User: The target is a DUF3297 family protein from Herbaspirillum: MNDTAQRPSFPDRLSVDPRSPHYVAAVFEFDVGIKLNGKEFNNVGEYCISEGWIKIPAGRALDRKGNPMMTKLKGQVEPFYR

The starting nanobody, numbered sequentially, is: QVQLQESGGGLVQPGGSLRLSCAASGLTPSINAMGWFRQAPGKEREFVAMIRWRGGSTDYADSVKGRFTISRDNGKNTVYLQMDSLKPEDTAVYYCAATNNMSTDLRNEDYYYSWGQGTQVTVSS

Predicted structure:
Amino acid sequence: MNDTAQRPSFPDRLSVDPRSPHYVAAVFEFDVGIKLNGKEFNNVGEYCISEGWIKIPAGRALDRKGNPMMTKLKGQVEPFYR
Amino acid sequence: QVQLQESGGGLVQPGGSLRLSCAASGLTPSINAMGWFRQAPGKEREFVAMIRWRGGSTDYADSVKGRFTISRDNGKNTVYLQMDSLKPEDTAVYYCAATNNMSTDLRNEDYYYSWGQGTQVTVSS
């Protein structure tokens, strides 16, 4: 099937945090999914393709600022639009 | 961190209407989506509605589709749930929730990390 969406190319690194230099608002106008080693992950807060990792919450633990504590999982990262 | 506060709950007759509000404060630009969930006595908490913060797409539980409308206020960090044609089975504590992470399943409460304290909605028969 032809790709007809006018959706921005995924950056090498993307964060959900608007204070991060890796935040790209235009990408978040769409539903973003993330695969690691071919397996979909939910609740991804940040990824980096070239360094090969994603960050996801470590359960329900929170840091000192009240944000979810994050853990880094290494592997082949593939972002996609639904 | 995002803090959420619900308001607008109360007692209403069947067929009536209520409008719930959820005010978000704190690191609100990090919000990706907000949702409403509800829990009736003796039941598990269930999904009601959600709205994506950017793009504005919405989703609803089948039991409320056509009767409830989720919306957000432009320029404010407030989400509303307009509840029309209320039924006794809508009686529950309604919770507002928010998530900042990339996720493909926003009906699942486990993917929301900020929660309000809840507001009681009672529809008396």

Model: All structures and binding effects here are inferred by computation, not observed.

User: What happens with arginine in place of the binder's Ser30, tyrosine in place of Ser103 and arginine in place of Tyr111?

Model: This mutant is a predicted loss, so the start remains the parent sequence. Neither can be placed reliably on the target, so contacts offer no explanation.

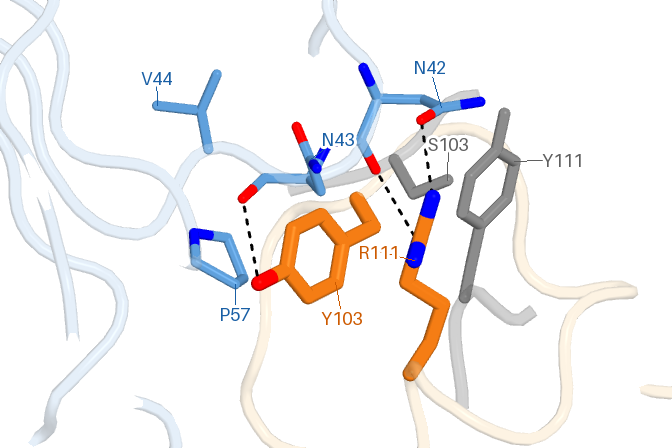
Tyrosine at 103 and arginine at 111 near target Asn42 and Asn43, with old side chains gray, new ones orange and target residues blue. Each close-up shows one of several predicted models, with close polar atoms joined by dashes; the text follows the consensus of the predictions, so the two can differ.

User: And phenylalanine in place of Met102?

Model: Again a loss is predicted. This CDR3 replacement leaves the binding position uncertain, and the cause unclear.

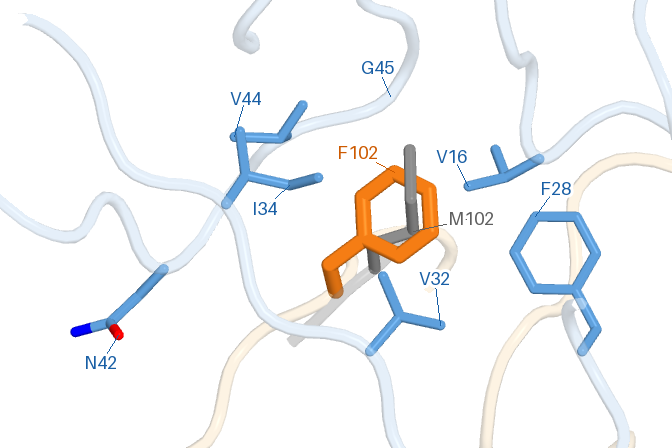
Phenylalanine in place of Met102, near target Val16, Phe28 and Val32.

User: What about arginine in place of Asn32, with phenylalanine in place of both Asn101 and Met102?

Model: A large predicted gain makes this the parent sequence, now with a defined pose. Phe102 nestles among the target's Leu14, Val16, Phe28, Val32, Ile34 and Val44, pairing backbones with Asn43 and Val44. Phe101 covers a neighboring target patch including Pro57, Pro68 and Met70, while Arg32 in CDR1 rests on target Phe28. Burying hydrophobic surface probably helps, though Phe102 alone is insufficient.

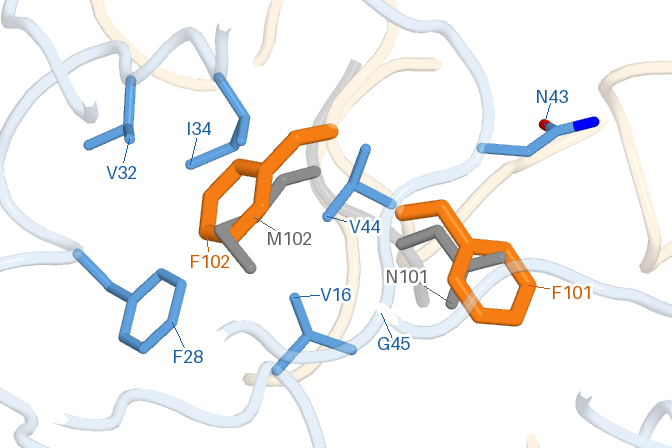
Phenylalanines at 101 and 102, near target Val16, Phe28 and Val44.

User: Tyrosine in place of Ser30, tryptophan in place of Phe101 and glycine in place of Ser103?

Model: The predicted loss is large, and the pose becomes uncertain. Glycine cannot make serine's side-chain hydrogen bonds to target Asn43, and the larger rings may fit poorly, but their effects are inseparable here.

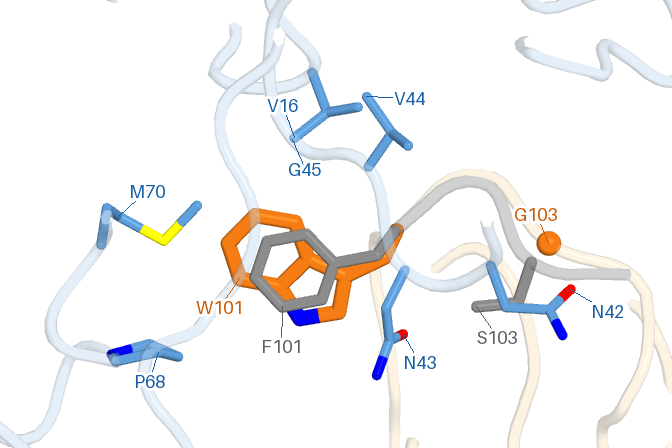
Tryptophan at 101 and glycine at 103, near target Asn42, Asn43 and Val44.

User: Serine in place of Phe101, histidine in place of Phe102 and leucine in place of Tyr111?

Model: This also gives a large predicted loss, with no dependable placement. Polar side chains at 101 and 102 presumably suit the hydrophobic patches less well than phenylalanines.

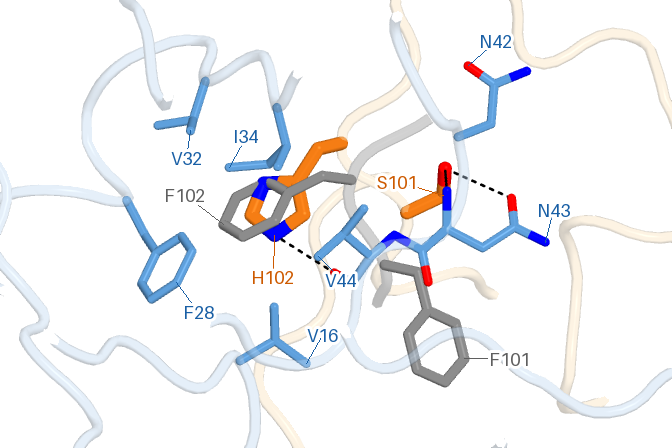
Serine at 101 and histidine at 102, near target Val16, Phe28 and Ile34.

User: What does leucine in place of Tyr113 do?

Model: Predicted binding is essentially unchanged, and the parent sequence stays. Tyrosine hydrogen-bonds to target Asn43 and lies against Pro57, Arg60 and Pro68, whereas leucine only grazes the prolines. Binder Ser103 also loses a bond to target Asn43, so these interactions seem dispensable here.

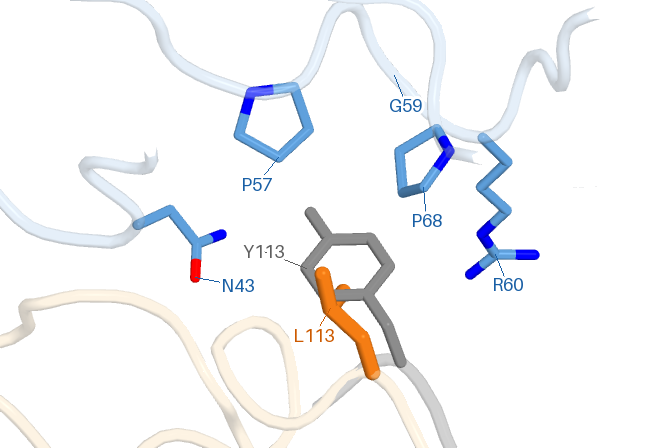
Leucine in place of Tyr113, near target Pro57, Arg60 and Pro68.

User: And serine in place of Tyr111?

Model: It brings a predicted gain and joins the parent sequence. A ring lying against target Asn42 and Asn43 gives way to a hydrogen bond with Asn42, suggesting that a small polar group suits this loop. Elsewhere, binder Arg32 gains bonds to the target backbone at Phe28 and Phe30, while binder Arg54 loses one.

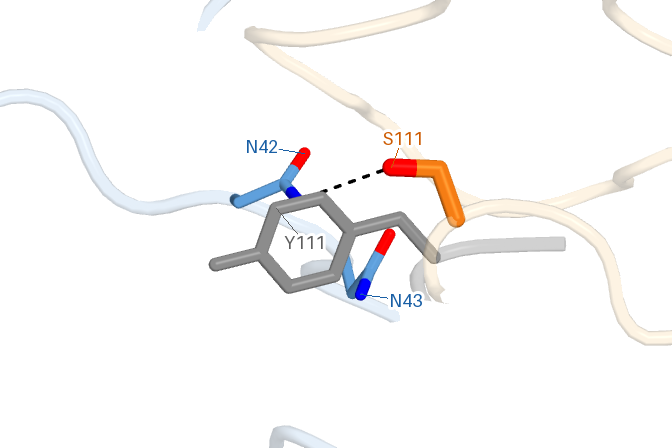
Serine in place of Tyr111, beside target Asn42 and Asn43.

User: Asparagine in place of Arg54 and alanine in place of Phe101?

Model: A large loss is predicted, and the pose is no longer reliable. Asparagine cannot keep CDR2's salt bridge to target Glu29, and alanine offers little of phenylalanine's packing surface. Either could matter.

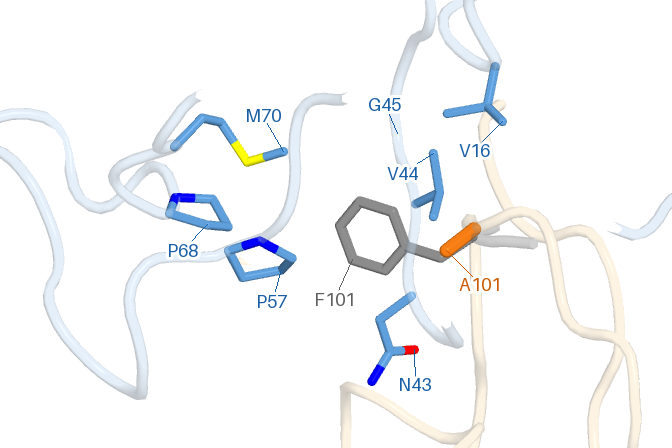
Alanine in place of Phe101, near target Val44, Pro57 and Pro68.

User: How about phenylalanine in place of Arg32, methionine in place of Arg54 and tryptophan in place of Phe101?

Model: The mutant shows a large predicted loss. The pose shifts, and although Trp101 hydrogen-bonds to target Asn43, the arginines' salt bridge to target Glu29 and bonds to the Phe28 and Phe30 backbone disappear. Nonpolar side chains may serve that stretch poorly.

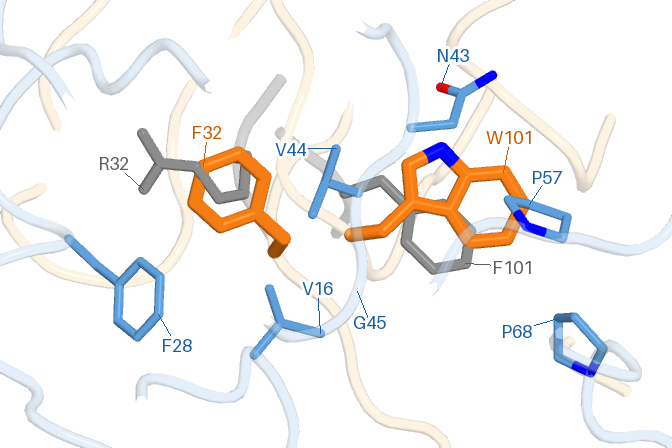
Phenylalanine at 32 and tryptophan at 101, near target Phe28 and Asn43.

User: Aspartate in place of Ser30, proline in place of Ser111 and serine in place of Tyr113?

Model: Together they produce a large predicted loss. Asp30 only brushes target Pro18, where serine sits more closely, Pro111 gives up the hydrogen bond to target Asn42, and Ser113 makes no lasting contact. New bonds from binder Thr104 apparently cannot compensate.

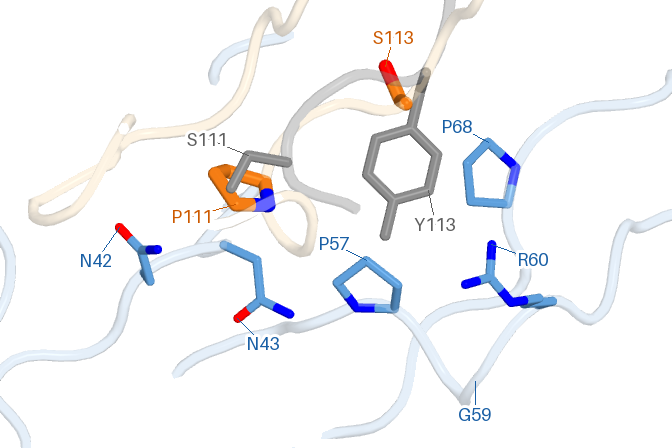
Proline at 111 and serine at 113, near target Asn42, Pro57 and Arg60.

User: Tryptophan in place of Asn100 and aspartate in place of Tyr113?

Model: The result is a predicted loss. Tryptophan adds contact with target Val16 and Asp17, but aspartate leaves the target's Pro57, Arg60 and Pro68. Since leucine is tolerated at 113, some hydrophobic character may be useful there.

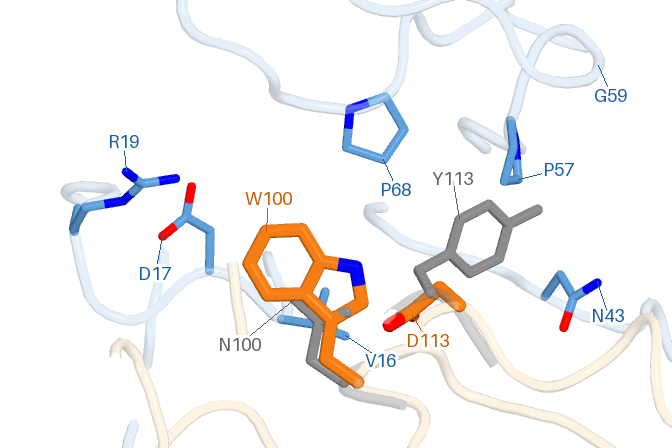
Tryptophan at 100 and aspartate at 113, near target Val16, Asp17 and Pro57.

User: Tyrosine in place of Arg54, serine in place of Thr104 and glutamine in place of Ser111?

Model: This comes out as a predicted loss. Ser104 keeps threonine's hydrogen bonds to target Asn42, so likelier causes are Tyr54 giving up the salt bridge to target Glu29 and Gln111 touching Asn42 without bonding.

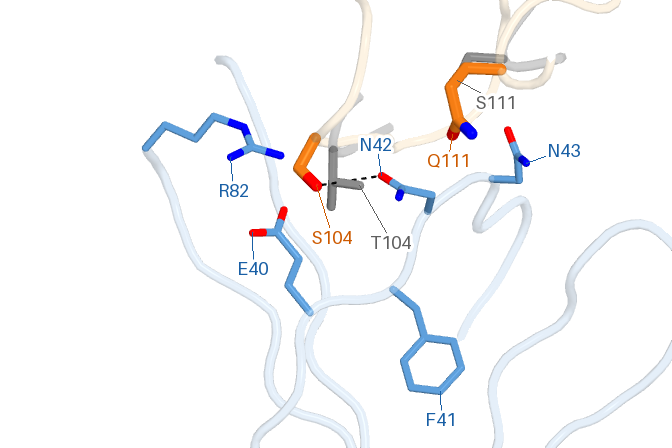
Serine at 104 and glutamine at 111, near target Glu40 and Asn42.

User: Glycine in place of Thr104 and leucine in place of Tyr112?

Model: The pair yields a predicted gain and enters the parent sequence. Gly104 trades contact with target Glu40 for a backbone-to-backbone bond with Phe41, perhaps because glycine can approach more closely. Where Tyr112's backbone bonds to target Arg60, leucine's bonds to Asn43, and it takes over target Pro57 and Pro68 from binder Phe101. Neither replacement can be credited alone.

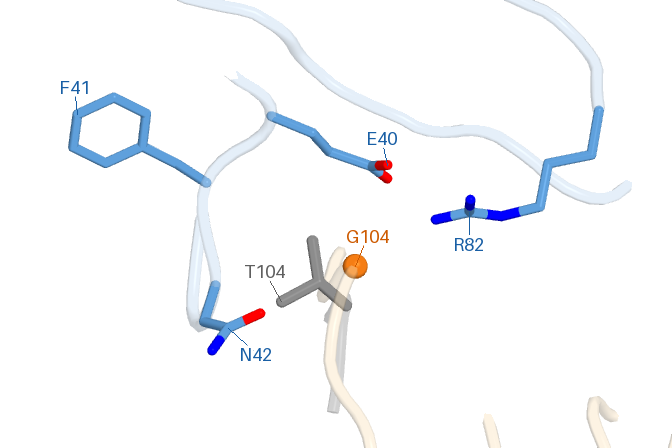
Glycine in place of Thr104, near target Glu40, Phe41 and Asn42.

User: What about tyrosine in place of Arg52, histidine in place of Arg54 and valine in place of Ser103?

Model: They amount to a predicted loss. Tyr52 replaces a like-charge approach to target Arg82 with a hydrogen bond, but the salt bridges to target Asp31 and Glu29 vanish. Valine also lacks serine's hydroxyl for bonding to target Asn43. These costs probably outweigh the relief.

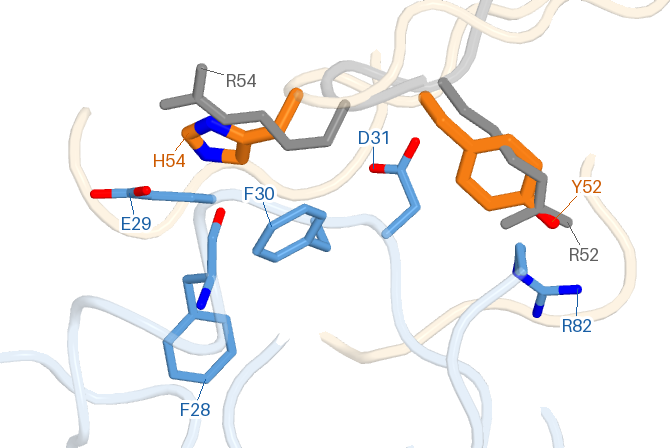
Tyrosine at 52 and histidine at 54, near target Glu29, Asp31 and Arg82.

User: Aspartate in place of Gly104?

Model: That single replacement causes a large predicted loss. The backbone bond to target Phe41 disappears, and the new carboxylate sits close to target Glu40, suggesting both repulsion and a poorer backbone fit.

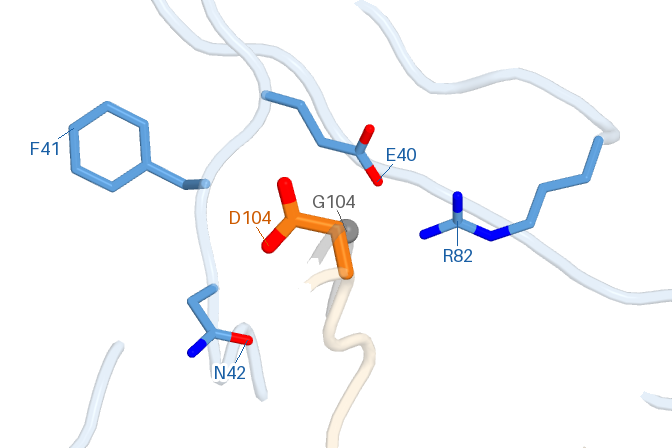
Aspartate in place of Gly104, near target Glu40 and Phe41.

User: Histidine in place of Arg32, tyrosine in place of Asp105 and valine in place of Leu112?

Model: Here too the predicted loss is large. In a shifted pose, His32 still meets target Phe28, but Tyr105 loses the backbone bond to target Asn42. Val112 has no stable contact, possibly because it is too short.

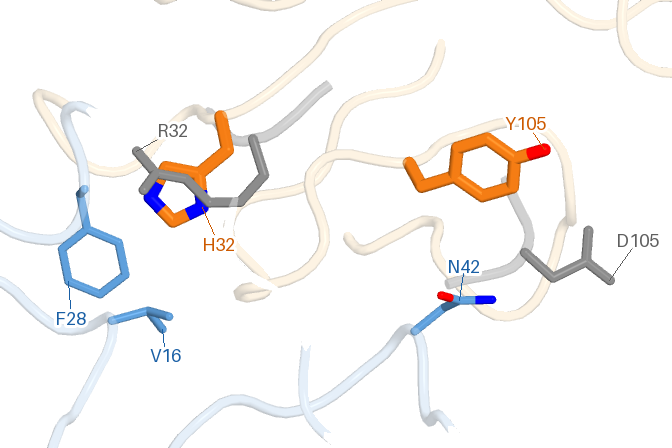
Histidine at 32 and tyrosine at 105, near target Val16, Phe28 and Asn42.

User: Which design comes out best, and what does this target want?

Model: The best carries Arg32, Phe101, Phe102, Gly104, Ser111 and Leu112, a large predicted gain over the start, with an interface modelled at moderate confidence.

Its sequence is: QVQLQESGGGLVQPGGSLRLSCAASGLTPSIRAMGWFRQAPGKEREFVAMIRWRGGSTDYADSVKGRFTISRDNGKNTVYLQMDSLKPEDTAVYYCAATNFFSGDLRNEDSLYSWGQGTQVTVSS

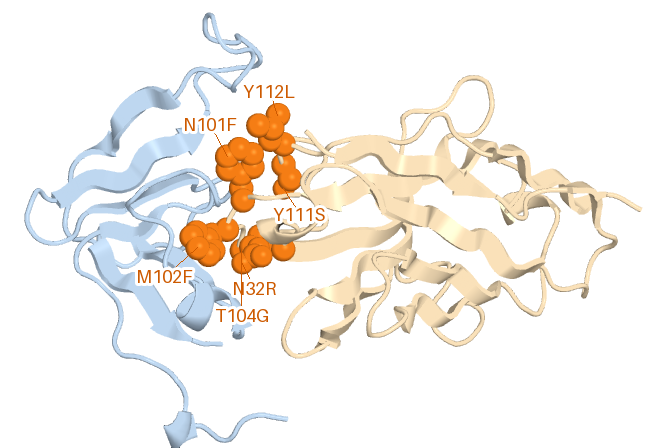
The final complex, with the target pale blue, the binder pale orange and side chains that differ from the start as orange spheres.

The predictions favor a hydrophobic CDR3 anchor, with Phe102 in the target patch around Val16, Phe28 and Ile34, and Phe101 alongside. They arrive together with Arg32, which leans on target Phe28. Small residues follow: Ser103 and Gly104 hydrogen-bond along target Phe41 to Asn43, while Leu112 covers target Pro57 and Pro68. Serine is preferred to tyrosine at 111, although its direct contact does not persist in the final model. In CDR2, Arg52 and Arg54 complement target Asp31 and Glu29.

The clearest thing to avoid is aspartate at 104, beside target Glu40. Replacing the phenylalanines, the arginines or Ser103, or putting a small polar residue at 113, also accompanies predicted losses, though only in mutants with several replacements.